User: The target is a PAC domain-containing protein from bacteria, and the sequence shown may be just one domain of it. The binder is a 63-residue miniprotein.
Target sequence: MNDHTTDDALMTQAVLDSIPDVIFYKDLDGVYRRGNKAWGELVGRPVATLLGKTDFELFPQDVATSFREQDLAMLRSRQSQRNDEWLDYPDGRRVLVETLKAPVFDRDGTLIGLVGVCRDITQRAG
Starting binder, the first parent sequence: MSEERLERRIDALERAVEAGSPDAPIELMQAYLAIEEGVPPRPLRERLRRVLRRLRERIRRRR

Co-folded model of the target and the binder:
């Protein structure tokens, strides 16, 4: 497929994949629709295998429930949120991240989900 | 009129990139989703490509 929309999307995905921060988009139902390479590395699977899944399919039920409750609270408020948290990678590394979550709107201004970014802050260089 | 919103997304991304803001990846994802709604006009596409190159450069320097 060689239309301009596809080319722009491919270029944008390539830049997303060059960013070391974890980046993902979930729709209103909590379904992962987009994510970068760093997100796939955190979960331990290729990104393509994660799209269409929810946290309940990827994490223990108590963890997924907590994520869903936090996400719903943010979506109801329509306010971005920031928190620090520890992430456990599949290889056993623990990484302190700053997680930013923000509501996402379509071109008509309709809320369609949230975007999350996890930035490694283990070495606080300031 | 929906292209006005795309232009605002590119503006926000560019500002975030220039400021070195931690919000730049958020703005990039929002721009990504917006371009999937419809083909942007050529000037906006060219602008987006320049901003993407700047963002990649800034991320490397942040390291």
């Amino acid at each position: 497929m060689n239309d301009h929309t596809t080319d722009d999307a491919l270029m944008t995905q390539a830049v997303l994949d060059s960013i070391p921060d974890v980046i993902f988009y979930k729709d209103l139902d909590g379904v992962y629709r987009r994510g970068n390479k760093a997100w796939g590395e955190l979960v331990g699977r290729p990104v393509a295998t994660l799209l269409g899944k929810t946290d309940f399919e990827l994490f223990p039920q108590d963890v997924a429930t907590s994520f869903r409750e936090q996400d719903l609270a943010m979506l109801r408020s329509r306010q971005s949120q920031r928190n620090d948290e520890w992430l456990d990678y599949p290889d056993g590394r623990r990484v302190l991240v700053e997680t930013l979550k923000a509501p996402v709107f379509d071109r008509d201004g309709t809320l369609i989900g949230l975007v999350g970014v996890c930035r490694d802050i283990t070495q606080r260089a300031g | 009129m929906s292209e006005e919103r795309l232009e605002r997304r590119i503006d926000a991304l560019e500002r975030a990139v220039e400021a070195g803001s931690p919000d730049a990846p958020i703005e990039l994802m929002q721009a990504y989703l917006a371009i999937e709604e419809g083909v942007p006009p050529r000037p906006l596409r060219e602008r987006l490509r320049r901003v993407l190159r700047r963002l990649r450069e800034r991320i490397r320097r942040r390291r």
All structures and all changes in binding discussed here are computed, not measured in a lab. First candidate: Tyr32→Ile, in the binder's helix 2. Does this replacement make the binder–target association less stable?

Expert: No, the association is predicted to become more stable. Tyr32 rests against the target's Ala9, Thr12, Leu16 and Arg34 and hydrogen-bonds to its Gln13. Ile32 keeps only Thr12 and Leu16, and the binder's Arg49 lets go of the target's Met11. So the gain comes despite fewer contacts. A plausible reason is that a compact, greasy side chain suits the spot beside Leu16 better than a large, partly polar ring. Ile32 is carried forward into the parent sequence.

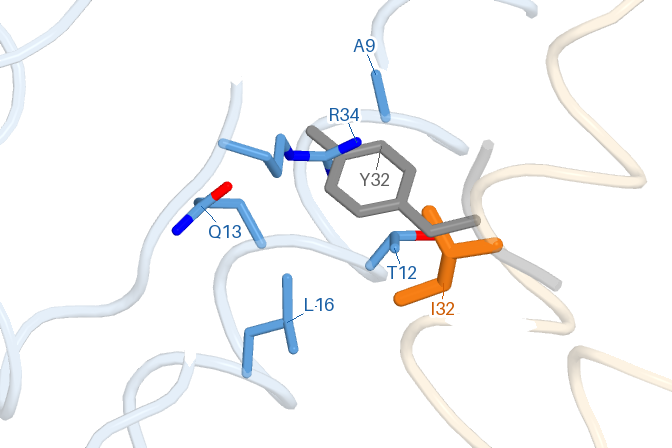
Tyr32→Ile on the binder, with the old side chain in gray, the new one in orange and target residues Ala9, Thr12, Gln13, Leu16 and Arg34 in blue. Dashes in these pictures mark polar contacts in a single prediction; the text follows the consensus of the predictions, so the two can differ.

User: Next is Ala34→Asp, also in helix 2. After this replacement, does the binder bind the target more or less avidly?

Expert: Less avidly, according to the prediction. Ala34 offers only its backbone, which hydrogen-bonds to the target's Arg107. Asp34 keeps that bond and also lies against Arg107, which sounds favorable for opposite charges. But the surroundings shift: the binder's Arg5 loses its hydrogen bond to the backbone of the target's Asp106, and the binder's Glu37 ends up near that same acidic residue. Perhaps one more negative charge is unwelcome so near Asp106. The parent sequence keeps Ala34.

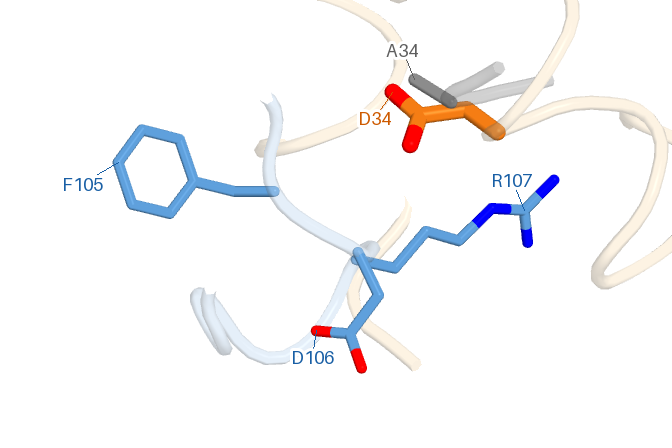
Ala34→Asp on the binder, near target residues Phe105, Asp106 and Arg107.

User: Now a double candidate: Ile26→Phe in helix 2 with Leu52→His in helix 3. Claim: this variant is a better binder than the parent sequence. Agree or disagree?

Expert: Disagree; it is predicted to bind far worse. Phe26 still sits among the target's Leu100, Ala102 and Val115, trading Val117 for Val104. His52 touches the same Met11, Thr12 and Val15 that Leu52 does. Elsewhere, the binder's Arg45 loses its salt bridge with the target's Asp8, while the binder's Asp23 gains one with Arg82. One possible reason is that histidine, being more polar than leucine, suits a greasy contact poorly, but the two replacements came together and neither can be blamed alone. Both are dropped.

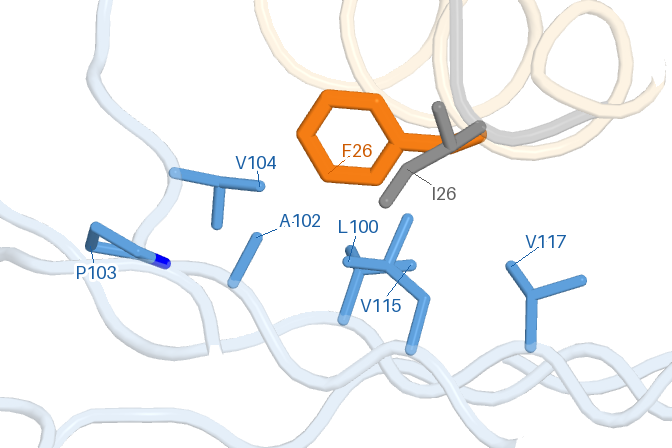
Ile26→Phe on the binder, near target residues Leu100, Ala102, Pro103, Val104, Val115 and Val117.

User: Leu28→Tyr, in helix 2. Does the binder hold the target more tightly or more loosely than the parent sequence does?

Expert: Far more loosely, the model predicts. Leu28 lies against the target's Leu16. For Tyr28 the model settles on no reliable position, so there are no new contacts to interpret. The likely problem is that tyrosine is bulkier than leucine and brings a polar hydroxyl to a greasy neighborhood. Leu28 stays.

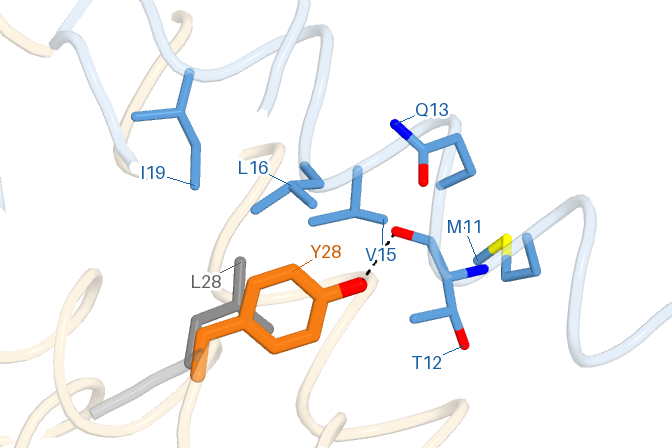
Leu28→Tyr on the binder, near target residues Met11, Thr12, Gln13, Val15, Leu16 and Ile19.

User: Same position, without the hydroxyl: Leu28→Phe. In the computational model, does it tighten or loosen the complex with the target?

Expert: It loosens the modelled complex, though not as severely as Tyr28. Phe28 reaches more of the target than Leu28, touching Thr12, Val15 and Ile19 as well as Leu16. Yet the binder's Pro25 loses Ile23, and Arg5 loses its hydrogen bond to the backbone of Asp106. Since both aromatic side chains fare worse here, ring bulk is a reasonable suspect, and extra contact evidently doesn't pay for it. The parent sequence is unchanged.

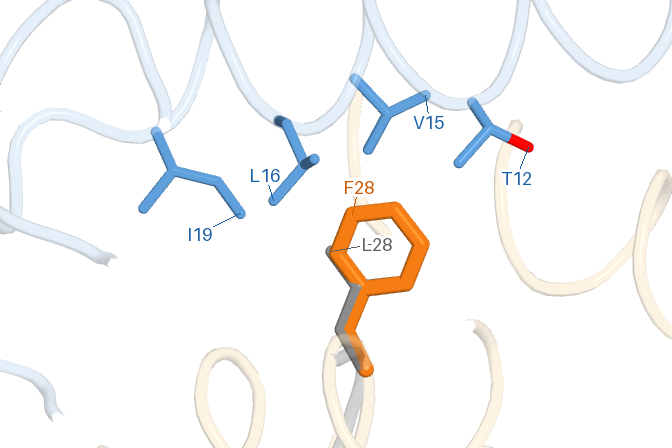
Leu28→Phe on the binder, near target residues Thr12, Val15, Leu16 and Ile19.

User: Arg42→Glu, in helix 3, reverses a charge. What does it do to the binder's affinity for the target?

Expert: It raises the predicted affinity. Neither Arg42 nor Glu42 has a steady contact with the target, so nothing at the position itself explains the gain. The one change recorded elsewhere is a salt bridge between the binder's Asp23 and the target's Arg82, and whether that follows from the replacement is unclear. Glu42 joins Ile32 in the parent sequence.

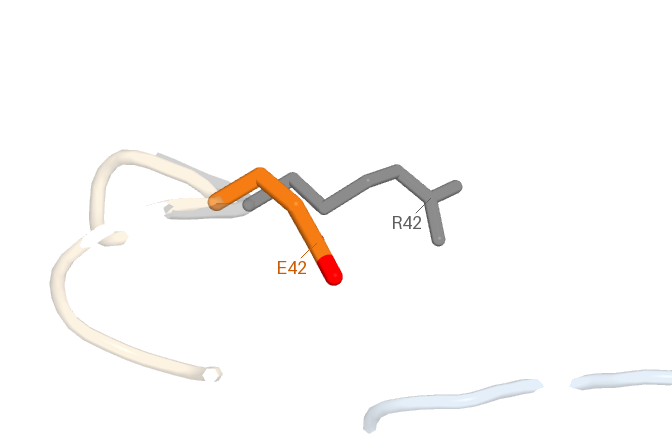
Arg42→Glu on the binder, with no target residue close enough to be drawn.

User: Another pair: Glu37→Arg at the end of helix 2 and Arg49→Phe in helix 3. Does this make the binder–target association less stable?

Expert: No, predicted stability is about the same. Glu37 lies by the target's Asp106 and Arg107 and forms a salt bridge with Arg107. Arg37 turns instead to Tyr25, with a hydrogen bond, and to Ile112. Arg49 has a salt bridge with the target's Asp8; Phe49 gives that up and leans on Asp8, Met11 and Thr12. New contacts may simply offset lost charge pairs, but the pair can't show what either replacement does alone. The parent sequence keeps Glu37 and Arg49.

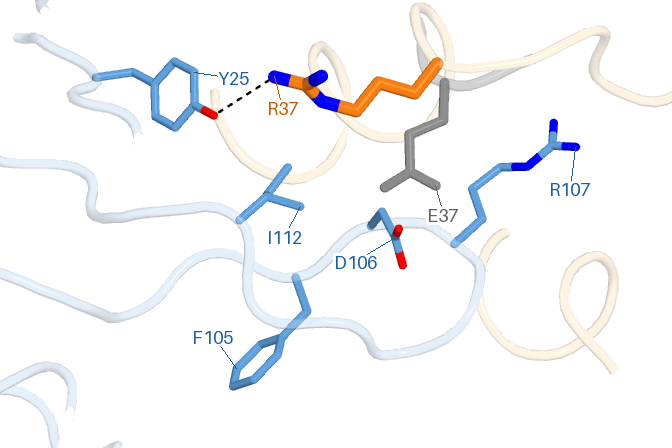
Glu37→Arg on the binder, near target residues Tyr25, Phe105, Asp106, Arg107 and Ile112.

User: Back to position 32 in helix 2, now Ile32→Phe. Does the binder bind the target more or less avidly?

Expert: Far less avidly, by prediction. Ile32 touches the target's Thr12 and Leu16; Phe32 touches both, plus Ala9 and Arg34. Meanwhile the salt bridge between the binder's Asp23 and the target's Arg82 disappears. Like Tyr32, Phe32 reaches further than isoleucine and still ranks below it, which again suggests that a flat ring is too bulky here. Ile32 remains.

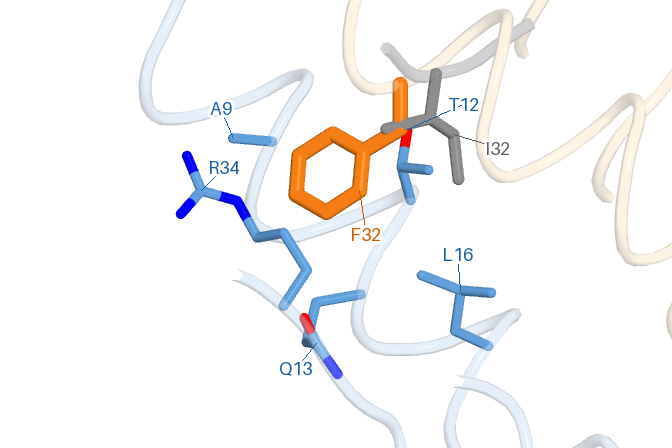
Ile32→Phe on the binder, near target residues Ala9, Thr12, Gln13, Leu16 and Arg34.

User: Gln30→Lys in helix 2, together with Leu52→Met in helix 3. Claim: this variant is a better binder than the parent sequence. Agree or disagree?

Expert: Disagree; it is predicted to be about equal. Gln30's side chain hydrogen-bonds to the backbone of the target's Pro103, whereas Lys30 only grazes Ala102 and Pro103. Met52 keeps Leu52's contacts with Thr12 and Val15 and adds Met11. Methionine is greasy, like leucine, which may be why that contact survives. With two replacements at once, a small loss and a small gain could be cancelling out. Neither is carried forward.

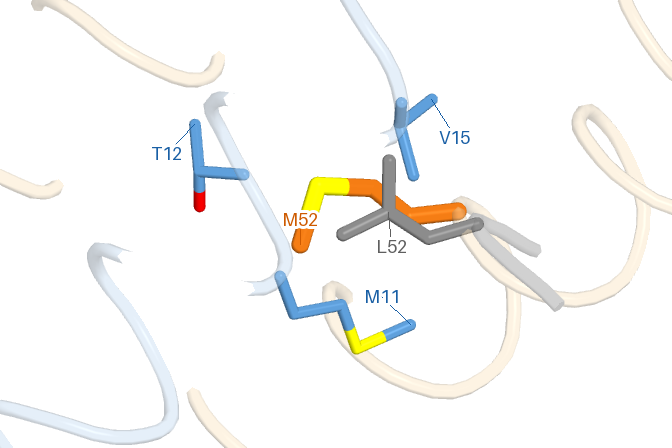
Leu52→Met on the binder, near target residues Met11, Thr12 and Val15.

User: Ile32→Leu swaps one greasy side chain for another with the same number of atoms. Is the target held more tightly or more loosely than by the parent sequence?

Expert: More loosely, the model predicts. Leu32 touches the target's Ala9 and Thr12 but loses Leu16. The binder's Gln30 also loses its hydrogen bond to the backbone of Pro103, and Asp23 its salt bridge with Arg82. Because leucine matches isoleucine in size and greasiness, the difference probably lies in shape: isoleucine branches closer to the backbone. The parent sequence keeps Ile32.

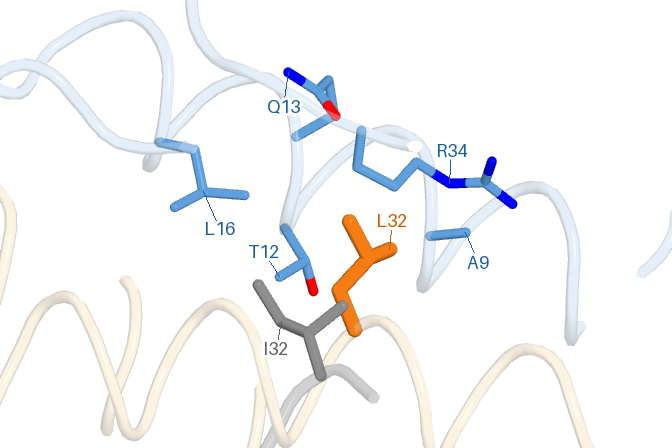
Ile32→Leu on the binder, near target residues Ala9, Thr12, Gln13, Leu16 and Arg34.

User: Glu36→Tyr, in helix 2. In the computational model, does it tighten or loosen the complex?

Expert: It loosens the modelled complex by a wide margin. Glu36 forms a salt bridge with the target's Arg34. Tyr36 has no negative charge to offer that arginine, and the model can't place its side chain with confidence. Loss of the charge pair is the simplest explanation, though tyrosine differs in size and shape too. Glu36 stays.

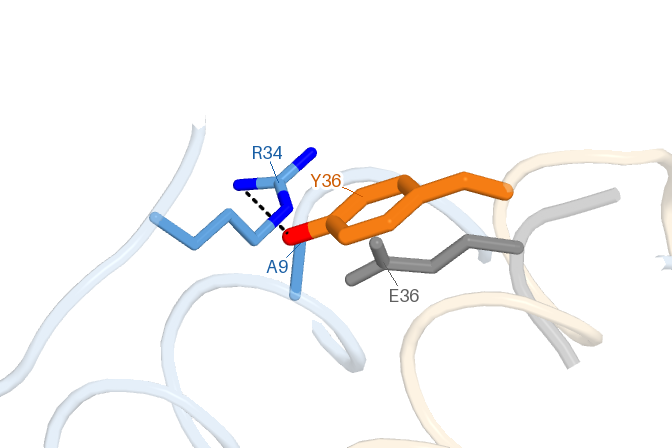
Glu36→Tyr on the binder, near target residues Ala9 and Arg34.

User: A gentler test at the same position: Glu36→Gln, nearly the same size but uncharged. What does it do to the binder's affinity for the target?

Expert: It lowers the predicted affinity, though less drastically than Tyr36. The salt bridge is gone, and Gln36 has only marginal contact with the target's Arg34. Since glutamine closely copies glutamate's shape, this candidate points to the negative charge itself as something Arg34 rewards. The parent sequence keeps Glu36.

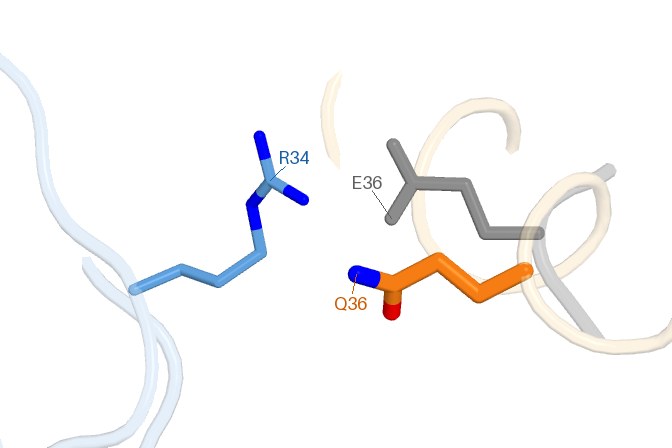
Glu36→Gln on the binder, near target residue Arg34.

User: Two replacements in helix 2: Gln30→Ile and Ala34→Met. Do they make the binder–target association less stable?

Expert: No, the association is predicted to become more stable. Ile30 gives up the hydrogen bond to the backbone of Pro103 for light contact with the target's Ala102, Val104 and Val115. Met34 lies against Asp106 and Arg107, where Ala34 has no steady contact, and its backbone hydrogen-bonds to Arg107. The binder's Arg5 also gains Asp108 and Gly109. Added greasy surface is a likely contributor, but the credit can't be divided between the two. Both enter the parent sequence, alongside Ile32 and Glu42.

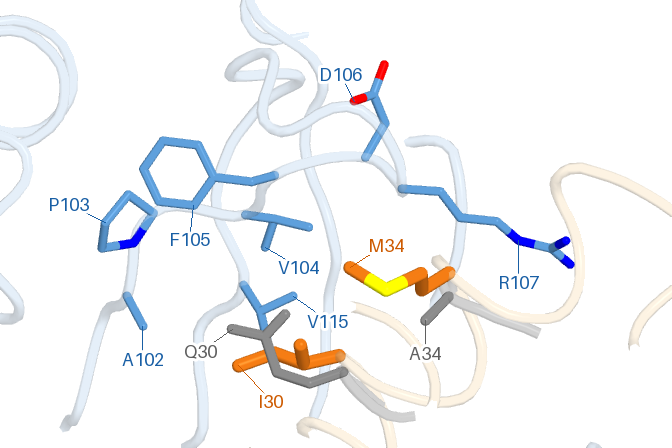
Gln30→Ile and Ala34→Met on the binder, near target residues Ala102, Pro103, Val104, Phe105, Asp106, Arg107 and Val115.

User: Pro22→Val, in the loop before helix 2, with Leu55→Ala in helix 3. After these, does the binder bind more or less avidly?

Expert: Far less avidly, by prediction. Val22 still rests on the target's Arg119, as Pro22 does. Leu55 makes only slight contact with Val15, and Ala55 makes none that lasts. Near the binder's start, Ser2 and Arg5 lose their packing against Arg107 while Met1 takes up contact there. These changes look too small for so large a drop. Proline's rigidity may matter in that loop, but the pairing leaves this open. Both replacements are dropped.

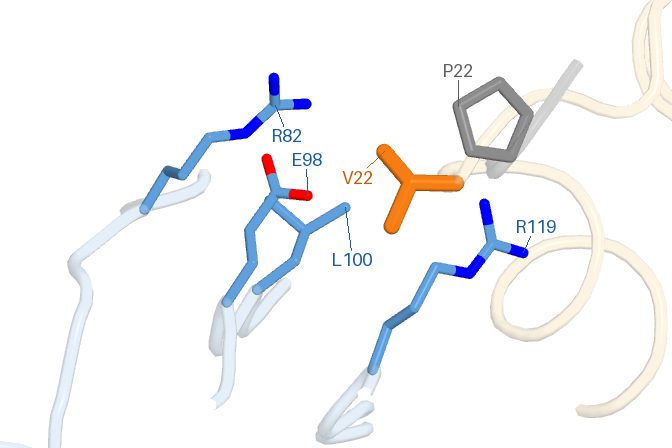
Pro22→Val on the binder, near target residues Arg82, Glu98, Leu100 and Arg119.

User: Leu55→Tyr, alone this time. Claim: this variant is a weaker binder than the parent sequence. Agree or disagree?

Expert: Disagree; the two are predicted to be about equal. Leu55 has only a faint contact with the target's Val15. Tyr55 rests on Ile19 instead, and the binder's Arg56 picks up Val15. A position this lightly engaged probably has room for a larger side chain. With no gain, Leu55 is retained.

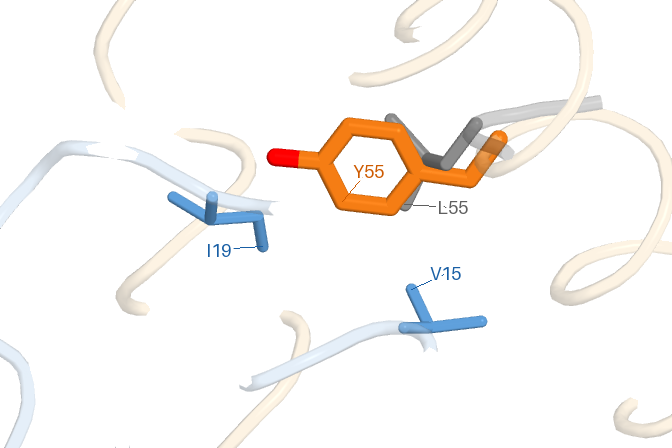
Leu55→Tyr on the binder, near target residues Val15 and Ile19.

User: Asp23→Arg, at the start of helix 2, is a full charge reversal. Does the binder hold the target more tightly or more loosely?

Expert: Far more loosely, the model predicts. Asp23 forms a salt bridge with the target's Arg82. Arg23 can't, and makes only weak contact with Ser80, Leu100 and Ala102. The binder's Leu33 also loses Val104, and Ile35 loses its backbone hydrogen bond to Arg107. The likely cause is charge: an attraction to Arg82 is replaced by a positive charge that would repel it. Asp23 stays.

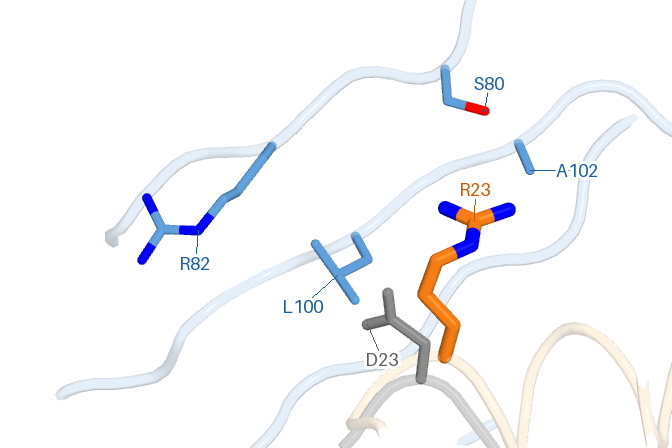
Asp23→Arg on the binder, near target residues Ser80, Arg82, Leu100 and Ala102.

User: Arg45→Lys, in helix 3, keeps the charge. In the computational model, does the complex tighten or loosen?

Expert: Neither; the modelled complex is about as stable as before. Arg45 both lies against the target's Asp8 and forms a salt bridge with it. Lys45 gives up the packing but keeps the salt bridge, and the preserved positive charge is probably why so little changes. The parent sequence keeps Arg45.

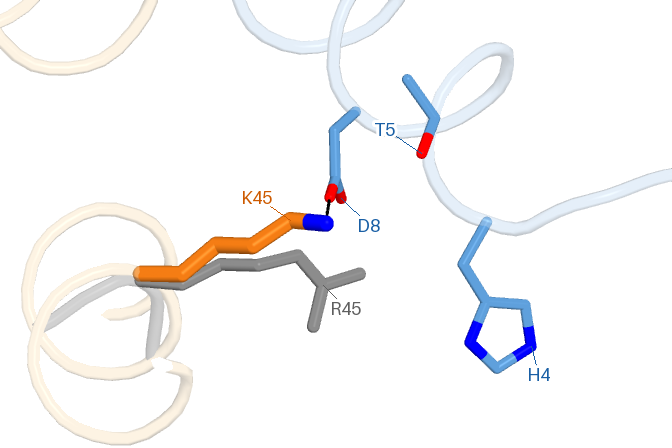
Arg45→Lys on the binder, near target residues His4, Thr5 and Asp8.

User: Leu33→Phe, in helix 2. What does it do to the binder's affinity for the target?

Expert: It lowers the predicted affinity sharply. Leu33 lies against the target's Tyr25 and Val104; Phe33 keeps both and adds Ile112. But the binder's Pro25 loses Ile23 and Met29 loses Arg34. The larger ring may push its neighbors out of their preferred places, so a local gain costs more elsewhere. Leu33 stays.

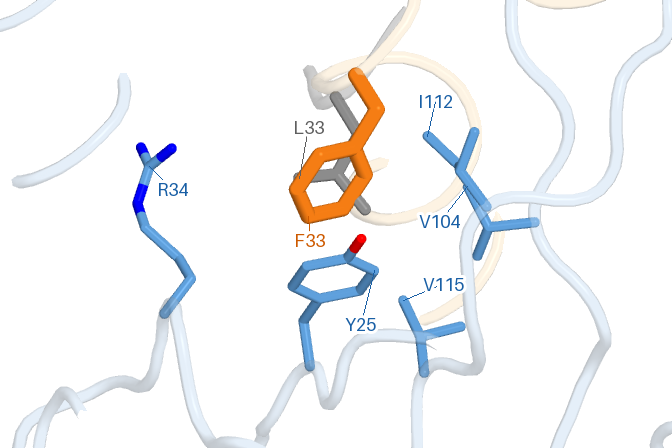
Leu33→Phe on the binder, near target residues Tyr25, Arg34, Val104, Ile112 and Val115.

User: Leu6→Tyr, in helix 1. Does it make the association less stable?

Expert: Yes, the association is predicted to become far less stable. Leu6 hardly meets the target's Arg107, while Tyr6 packs against it and hydrogen-bonds to it. That looks like an improvement, but the binder's Met34 loses Asp106 and its backbone hydrogen bond to Arg107, and Arg5 loses Asp108. Tyrosine's extra bulk may be disturbing these neighbors. Leu6 is kept.

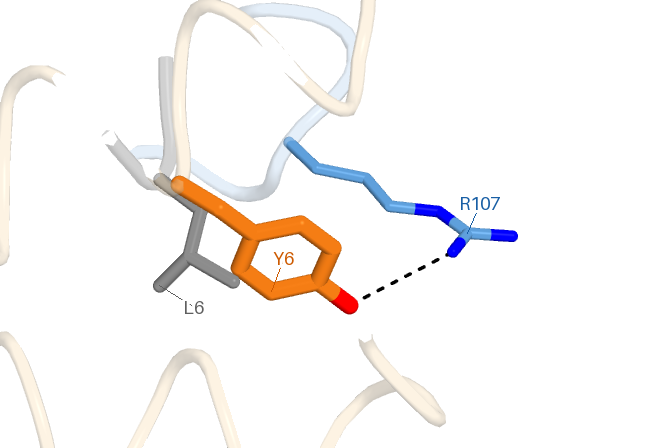
Leu6→Tyr on the binder, near target residue Arg107.

User: Which sequence stands as the best overall, then?

Expert: The one carrying Ile30, Ile32, Met34 and Glu42, which is predicted to bind far better than the starting design.
Best design: MSEERLERRIDALERAVEAGSPDAPIELMIAILMIEEGVPPEPLRERLRRVLRRLRERIRRRR

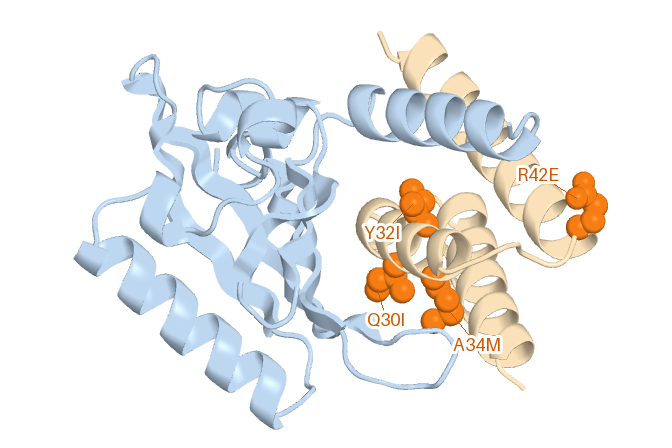
The whole complex of the best design, with the target in pale blue, the binder in pale orange and the side chains that differ from the start as orange spheres.

User: What does this target want from a binder?

Expert: The predictions favor a helix 2 that is greasy along its middle, with acidic residues placed to meet the target's arginines. Leucine is favored at 28, against Leu16, and at 33, against Tyr25 and Val104; aromatic replacements at both rank lower. Position 32 is the most particular: isoleucine, against Thr12 and Leu16, outranks tyrosine, phenylalanine and even leucine. Ile26 sits in a greasy patch around Leu100, Val115 and Val117, but phenylalanine there was tried only alongside His52, so its own effect is unknown.

For charge, the predictions favor Glu36 facing Arg34 and Asp23 facing Arg82. In helix 3, position 45 wants a positive charge for Asp8, and arginine or lysine serves. Arg49 also pairs with Asp8, but Phe49 combined with Arg37 costs nothing overall, so how much that pairing matters is unsettled.

Around Arg107, Met34 with Ile30 is favored as a pair, while Asp34 is not. Leu6 is preferred over tyrosine nearby. Position 52, against Thr12 and Val15, holds leucine and seems to accept methionine, though that was tested only with Lys30. Position 55 tolerates tyrosine. Glu42 helps for reasons the contacts don't reveal.

What to avoid, on these predictions, is bulky aromatics on helix 2's greasy face, loss of the negative charges at 23 and 36, and judging a replacement by its own contacts. Phe28, Phe32, Phe33 and Tyr6 all gain contacts with the target, and all are predicted to bind worse.